# An antibody Fv against a HigA family antidote protein

The target is a HigA family addiction module antidote protein from Alphaproteobacteria.

Target sequence: MPRTRTHPGEVLREEFMKPLNLSANALALALRVPATRIGDIIRTEKPRAVTADTAIRLARYFGTSPEFWLNLQSAYDLSCTLADRGAAIERDVRPRKEVAA

Starting Fv, numbered sequentially along each chain: VH: EVQLVESGGGLVQPGGSLRLSCAASGFTISDYAMHWVRQAPGKGLEWVASIYPSLGWIYYADSVKGRFTISADTSKNTAYLQMNSLRAEDTAVYYCARDGPGDAIGYWGQGTLVTVSS VL: DIQMTQSPSSLSASVGDRVTITCRASQSILGNLAWYQQKPGKAPKLLIYSASSLESGVPSRFSGSRSGTDFTLTISSLQPEDFATYYCQQHLLARRTFGQGTKVEIK

Here is the predicted structure of the unmutated complex.
Amino acid sequence: MPRTRTHPGEVLREEFMKPLNLSANALALALRVPATRIGDIIRTEKPRAVTADTAIRLARYFGTSPEFWLNLQSAYDLSCTLADRGAAIERDVRPRKEVAA
Amino acid sequence: EVQLVESGGGLVQPGGSLRLSCAASGFTISDYAMHWVRQAPGKGLEWVASIYPSLGWIYYADSVKGRFTISADTSKNTAYLQMNSLRAEDTAVYYCARDGPGDAIGYWGQGTLVTVSS
Amino acid sequence: DIQMTQSPSSLSASVGDRVTITCRASQSILGNLAWYQQKPGKAPKLLIYSASSLESGVPSRFSGSRSGTDFTLTISSLQPEDFATYYCQQHLLARRTFGQGTKVEIK
């Protein structure tokens, strides 16, 4: 049974915001983004994706790399897609055989 | 192959200045975070400064902030550490380093010795 | 800043021994922990990154593991070339921090 990976919004909420007692509104102000963007990213239902723009802002503010956030998002997206469509993709797309070395 | 060659170390009096260079080859310096890490004689490793050239982000250890300046010259593929107001506790081997896999520091130079003594 | 506390500060061991070194972070770094080996007069060498990923060219007798904020470097069967000082380093934040080091000496 495939497992979905942790969304970067959960990591942001649980590992960064909660320990710092940092509200979504306070973070949005610091990042110069709408408060609804942060709320949408950290919510448990249908979390909004972290884009490159948001990843750079988070990295600047918290002192991580932008890739830290983007890699979490990519792992989440890949896990979700494999769970939803992995079997169909495997059936529908054949590996390119006989590729010359 | 990735290579980092530090230069510019030497003996300097307290309050003096010194500029370290780190010549990079085998990669383009603007594509990677670059670091300076020092090690006092018989002591452990201490991170000093980092530069992320493509982003323009720079970070310093509290012990050197305001006295040291990290920079990069893309045209020369070289990173620098300008050290001002040197103190005896700055005596160390200074390593230049580049990020590797997972954002861990992956490549190190051979180090250059800085001795601050009156 | 994130404090990295290594233990032990030194140990003595014989060739063939299983050696473990631990490192504790003062706050969550997730899996962003690297291990370095340093021999006298030489630059550090990356062994493990991201807690458990083995760097290319590093012997399989080296392994890393994580439990919460506690990290372990294990050498399954110590070899003569493994006598060195080992450092952990957190790589979550750009403001990197190292453990104080663990010297592994011949018994």

None of these binders has been made or assayed, so every structure and binding effect is a prediction.

## The light-chain loops CDR-L3 and CDR-L1

The first variant changes light-chain leucine 93 to asparagine, and computed binding goes down sharply. Leu93, in CDR-L3, only grazes the target's Phe62, Gly63 and Thr64, yet with asparagine there the antibody can no longer be placed reliably on the target. Such slight contacts do not explain so large a loss. Perhaps a hydrophobic side chain here helps the loop hold its shape. The starting design remains the parent sequence, on which the next mutation is made.

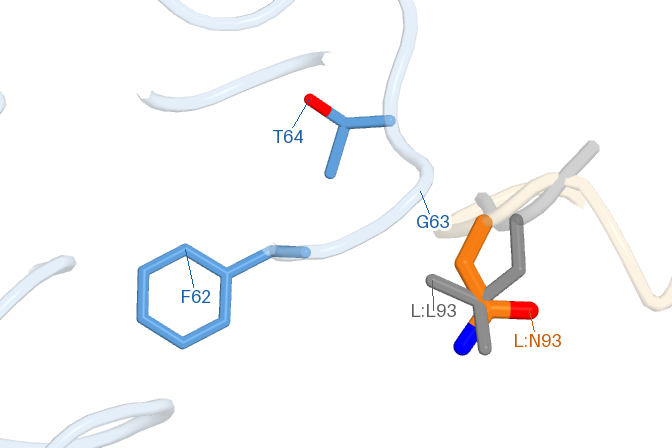
Light-chain leucine 93 to asparagine, with the old side chain in gray, the new one in orange and the target's Phe62, Gly63 and Thr64 in blue. Throughout, dashed lines are the polar contacts of just the one model drawn; a bond that most other predictions lack is treated as absent in the text.

Next door, light-chain alanine 94 to threonine is predicted to be strongly deleterious. Ala94 makes a backbone-to-backbone hydrogen bond with the target's Gly63, whereas the variant has no dependable binding geometry. Threonine has the same backbone groups, but it branches at the beta carbon and may crowd the close approach that this bond needs. Alanine stays.

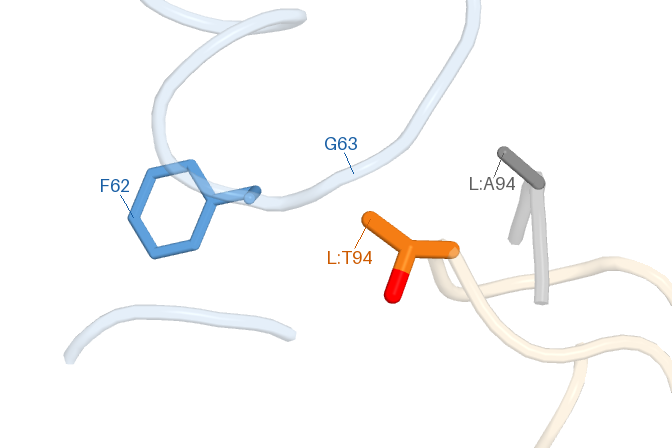
Light-chain alanine 94 to threonine, overlaid on the parent's pose beside the target's Phe62 and Gly63.

In CDR-L1, light-chain leucine 30 to histidine is predicted to boost binding. Leu30 rests against the target's Glu15 and Phe68. Histidine keeps those contacts, reaches the target's Val11 and adds a hydrogen bond to Glu15. This patch mixes nonpolar surface with a carboxylate, so it probably suits a ring that can both pack and donate a hydrogen bond, where leucine can only pack. His30 joins the parent sequence.

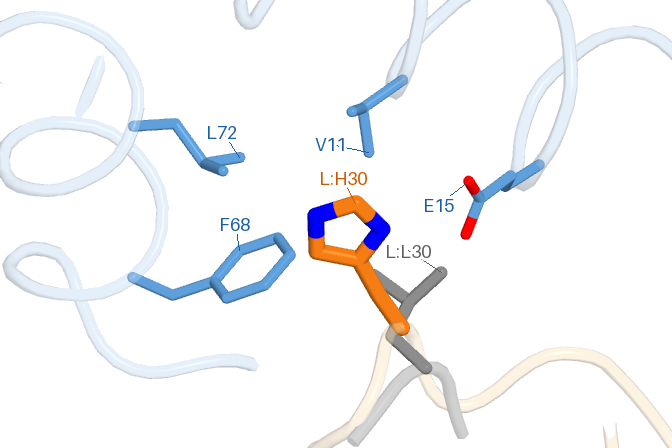
Light-chain leucine 30 to histidine, with the target's Val11, Glu15, Phe68 and Leu72.

## The heavy-chain loop CDR-H2

The variant carrying heavy-chain tryptophan 57 to valine underperforms badly in silico. In the parent sequence, the broad indole ring lies across Ile56, Ala59 and Arg60 on a target helix. With valine, no convincing complex emerges. Valine is hydrophobic too, but it is presumably much too short to cover the same surface. Trp57 is retained.

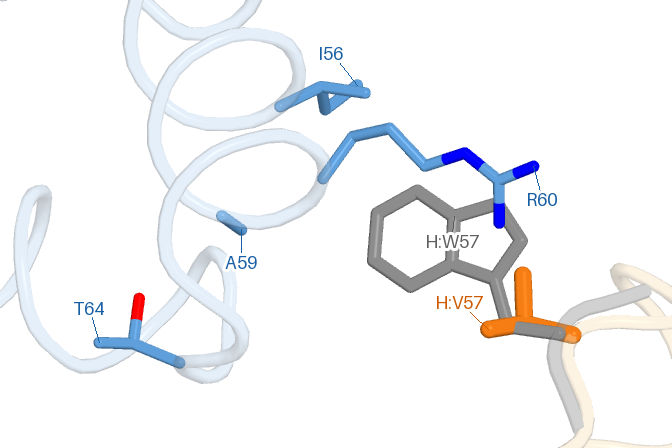
Heavy-chain tryptophan 57 to valine, superimposed on the parent's pose with the target's Ile56, Ala59, Arg60 and Thr64.

Changing heavy-chain tyrosine 52 to arginine makes computed binding go up. Tyr52 has no consistent contact with the target, while arginine forms a salt bridge with the target's Glu67. The likely gain comes from a long, positively charged side chain reaching an acidic group that tyrosine leaves unengaged. Arg52 is carried forward along with light-chain His30.

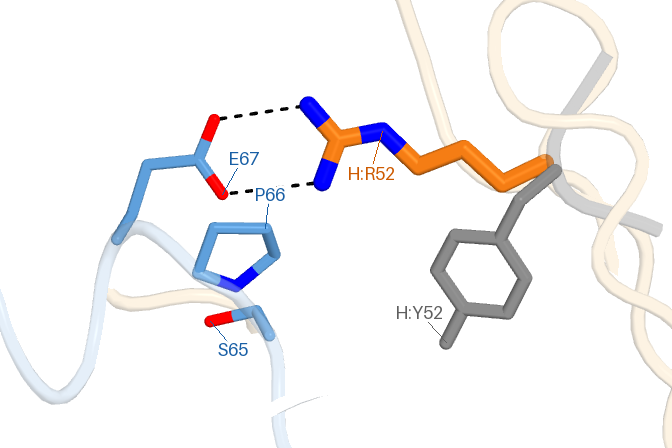
Heavy-chain tyrosine 52 to arginine, with the target's Ser65, Pro66 and Glu67.

## The light chain around the target's Phe16 and Phe68

Mutating light-chain leucine 92 to tryptophan is expected to hurt binding severely. Leu92, in CDR-L3, nestles among the target's Phe16, Thr64 and Phe68, and the tryptophan variant finds no well-defined position on the target. A reasonable inference is that leucine already fits this largely nonpolar site, leaving too little room for a rigid double ring. The mutation is dropped.

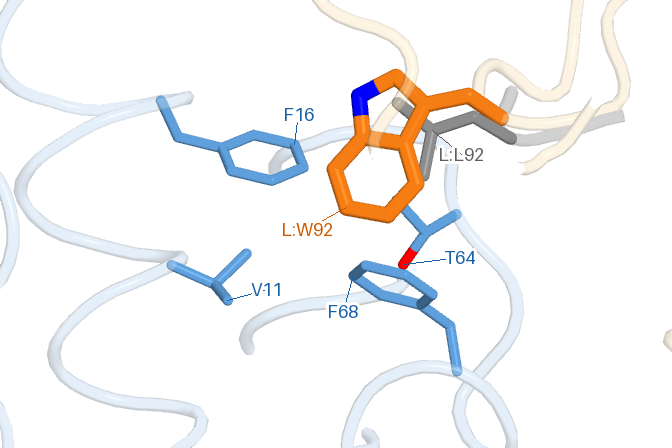
Light-chain leucine 92 to tryptophan, overlaid on the parent's pose among the target's Val11, Phe16, Thr64 and Phe68.

Back in CDR-L1, light-chain asparagine 32 to glutamine is predicted to be beneficial. Both residues lie against the target's Phe68, so the contacts alone do not account for the gain. Glutamine keeps the amide and adds a methylene group, which may let it settle more comfortably against the ring. Gln32 becomes part of the parent sequence.

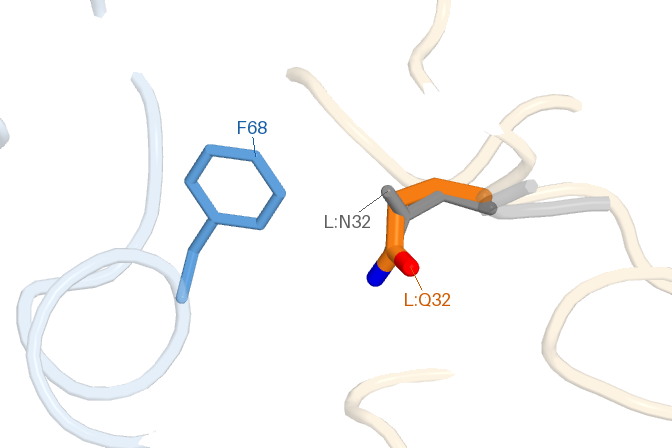
Light-chain asparagine 32 to glutamine, beside the target's Phe68.

The mutation of light-chain leucine 93 to phenylalanine is predicted to be roughly neutral. Where leucine skims the target's Phe62, Gly63 and Thr64, phenylalanine presses against its Phe16 and Thr64. Closer contact, then, need not bring better computed binding. Taken with the asparagine variant, this suggests that hydrophobic character matters more here than exact shape. The parent sequence keeps Leu93.

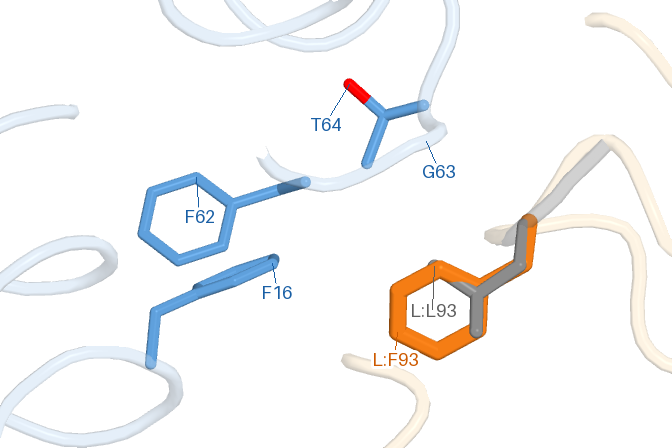
Light-chain leucine 93 to phenylalanine, with the target's Phe16, Phe62, Gly63 and Thr64.

## The target's Arg60 helix and Gly63 loop

Changing heavy-chain tryptophan 57 to tyrosine is predicted to diminish binding greatly. In the current parent sequence, Trp57 covers the target's Ile56, Ala59, Arg60 and Pro66. Tyrosine still leans on Arg60 and gains a hydrogen bond to the backbone of Ile56, but the rest of the packing is lost. As with valine, the missing ingredient appears to be the breadth of the indole, for which a smaller ring and a new polar contact do not compensate. Tryptophan stays in place.

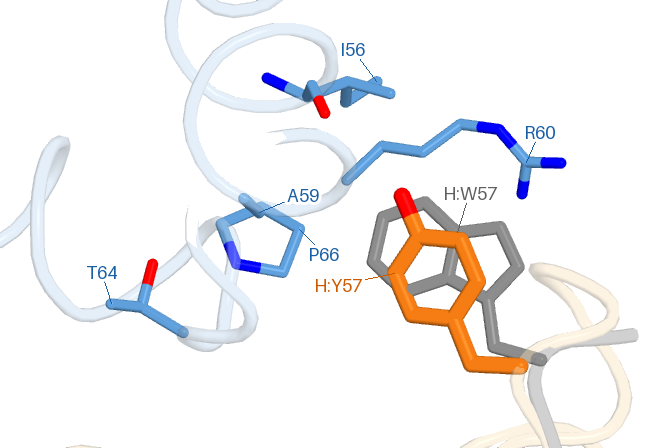
Heavy-chain tryptophan 57 to tyrosine, with the target's Ile56, Ala59, Arg60, Thr64 and Pro66.

With light-chain alanine 94 to arginine, computed binding goes down. The backbone hydrogen bond to the target's Gly63 survives, and arginine adds packing against its Thr64, so the contacts offer no clear cause. Confining a long, charged side chain may cost more than the packing returns. Arginine is unbranched at the beta carbon, which could be why its predicted penalty is milder than threonine's. Ala94 is kept.

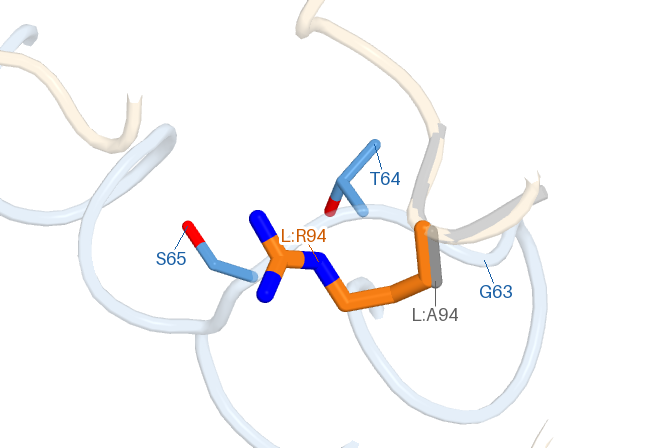
Light-chain alanine 94 to arginine, with the target's Gly63, Thr64 and Ser65.

In CDR-H2, heavy-chain tyrosine 59 to aspartate is expected to hurt binding. Tyr59 just brushes the target's Gly63, and aspartate makes no lasting contact at all. So small a difference hardly explains the result. The ring may support neighboring antibody residues, or a negative charge may be unwelcome on the surface facing the target's Glu67. The parent sequence is unchanged.

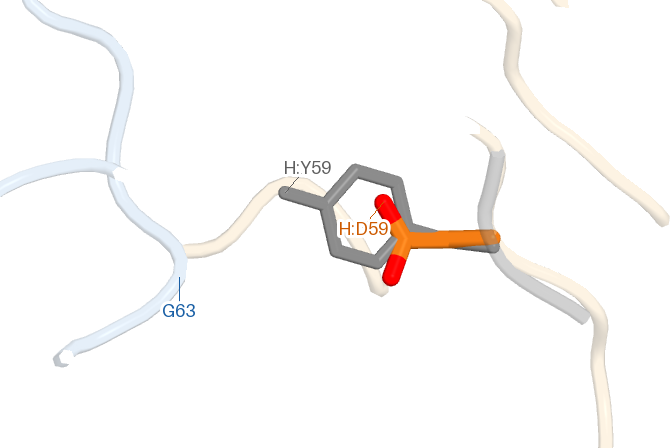
Heavy-chain tyrosine 59 to aspartate, near the target's Gly63.

## The light chain facing the target's Glu15 and Phe16

Turning light-chain leucine 92 to serine is predicted to be highly deleterious. Leucine's packing against the target's Phe16, Thr64 and Phe68 gives way to a complex whose arrangement is uncertain. Small, polar serine probably leaves the aromatic rings without a nonpolar partner, which suggests that this site can be underfilled as well as overfilled. Leu92 remains.

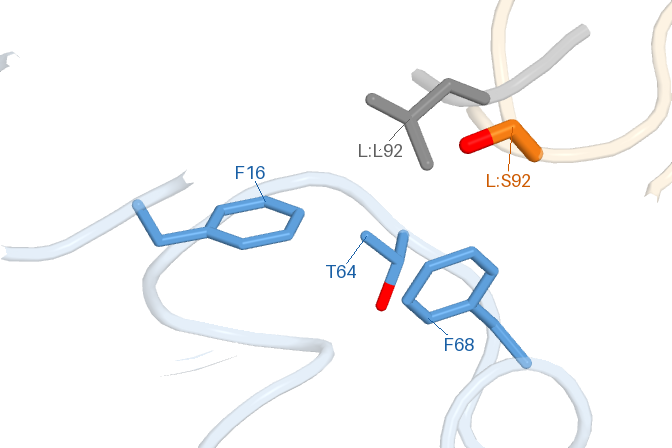
Light-chain leucine 92 to serine, with the target's Phe16, Thr64 and Phe68.

The variant with light-chain leucine 92 to tyrosine underperforms in silico by a wide margin. No trustworthy binding mode replaces the one in which leucine meets the target's Phe16, Thr64 and Phe68. An aromatic residue might seem a natural partner for phenylalanines, but tyrosine is longer and flatter than leucine and carries a hydroxyl that is costly to bury. Shape seems to count for more than chemical resemblance, and leucine is retained.

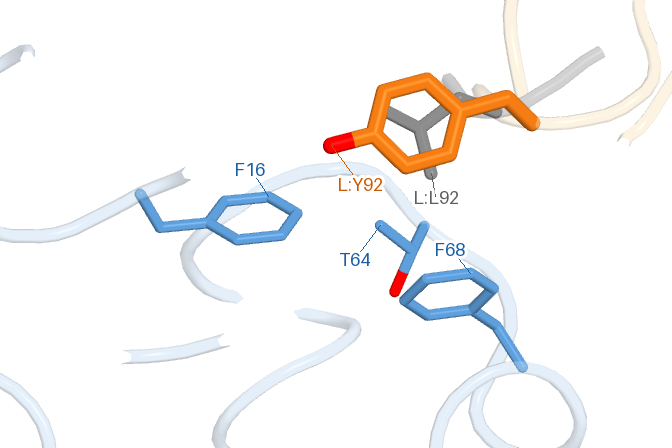
Light-chain leucine 92 to tyrosine, with the target's Phe16, Thr64 and Phe68.

The mutation of light-chain leucine 92 to tryptophan comes up again, now with light-chain Gln32 in the parent sequence, and computed binding falls steeply. This time the antibody docks differently, with tryptophan against the target's Leu20 instead of leucine's partners Phe16, Thr64 and Phe68. The shift fits the idea that the original site cannot accommodate an indole. This variant is set aside.

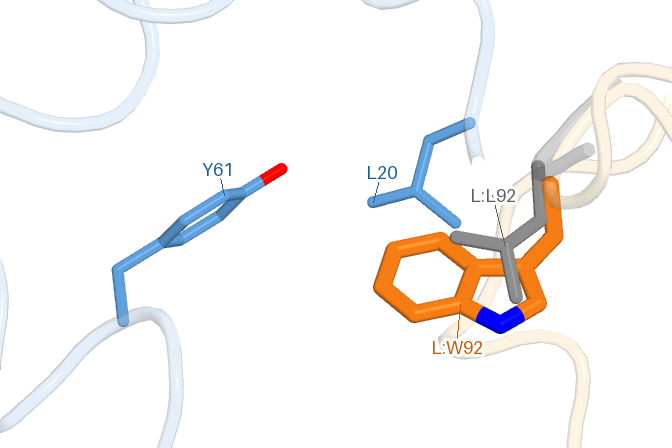
Light-chain leucine 92 to tryptophan, with the parent overlaid on the variant's pose beside the target's Leu20 and Tyr61.

In CDR-L1, light-chain serine 28 to alanine is predicted to diminish binding. Ser28 hydrogen-bonds to the target's Glu15, whereas alanine makes only glancing contact with it. The two side chains differ by just a hydroxyl, so the lost bond is the likeliest cause. Ser28 stays.

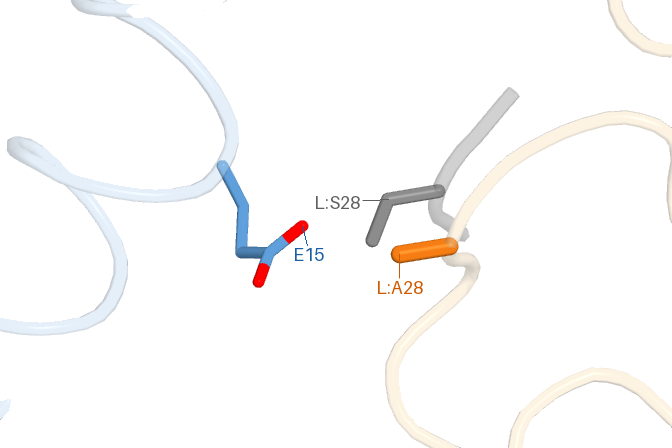
Light-chain serine 28 to alanine, beside the target's Glu15.

## The interface as a whole

The best design combines light-chain leucine 30 to histidine, heavy-chain tyrosine 52 to arginine and light-chain asparagine 32 to glutamine. It far outperforms the starting design in silico, and its interface is predicted with confidence.

Final sequence: VH: EVQLVESGGGLVQPGGSLRLSCAASGFTISDYAMHWVRQAPGKGLEWVASIRPSLGWIYYADSVKGRFTISADTSKNTAYLQMNSLRAEDTAVYYCARDGPGDAIGYWGQGTLVTVSS VL: DIQMTQSPSSLSASVGDRVTITCRASQSIHGQLAWYQQKPGKAPKLLIYSASSLESGVPSRFSGSRSGTDFTLTISSLQPEDFATYYCQQHLLARRTFGQGTKVEIK

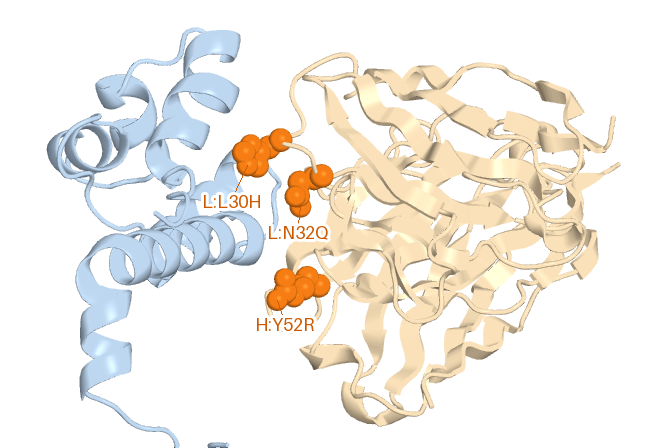
The whole final complex, with the target in pale blue, the binder in pale orange and the side chains that differ from the start as orange spheres.

The predictions favor a binder with two well-fitted hydrophobic anchors. Heavy-chain Trp57 supplies a broad ring over the target's Ile56, Ala59, Arg60 and Pro66, and light-chain Leu92 supplies a medium-sized aliphatic side chain among its Phe16, Thr64 and Phe68. Beside Leu92, light-chain position 93 accepts hydrophobic leucine or phenylalanine, while position 94 does best with a small alanine where the backbone bonds to the target's Gly63.

Around these anchors, the predictions favor partners for the target's acidic residues: hydrogen bonds from light-chain Ser28 and His30 to Glu15, and a salt bridge from heavy-chain Arg52 to Glu67. Light-chain Gln32 is preferred to asparagine against the target's Phe68. Heavy-chain Leu55 touches the target's Pro66, and heavy-chain Asp103 hydrogen-bonds to its Ser65 while sitting near the like charge of Glu67, but no variant probes either position.

The changes to avoid, according to the predictions, are shrinking heavy-chain Trp57, replacing heavy-chain Tyr59 with aspartate, and putting a bulky aromatic or small polar residue at light-chain position 92. Elsewhere in the light chain, they disfavor polar asparagine at 93, threonine or arginine at 94, and loss of the hydroxyl at 28.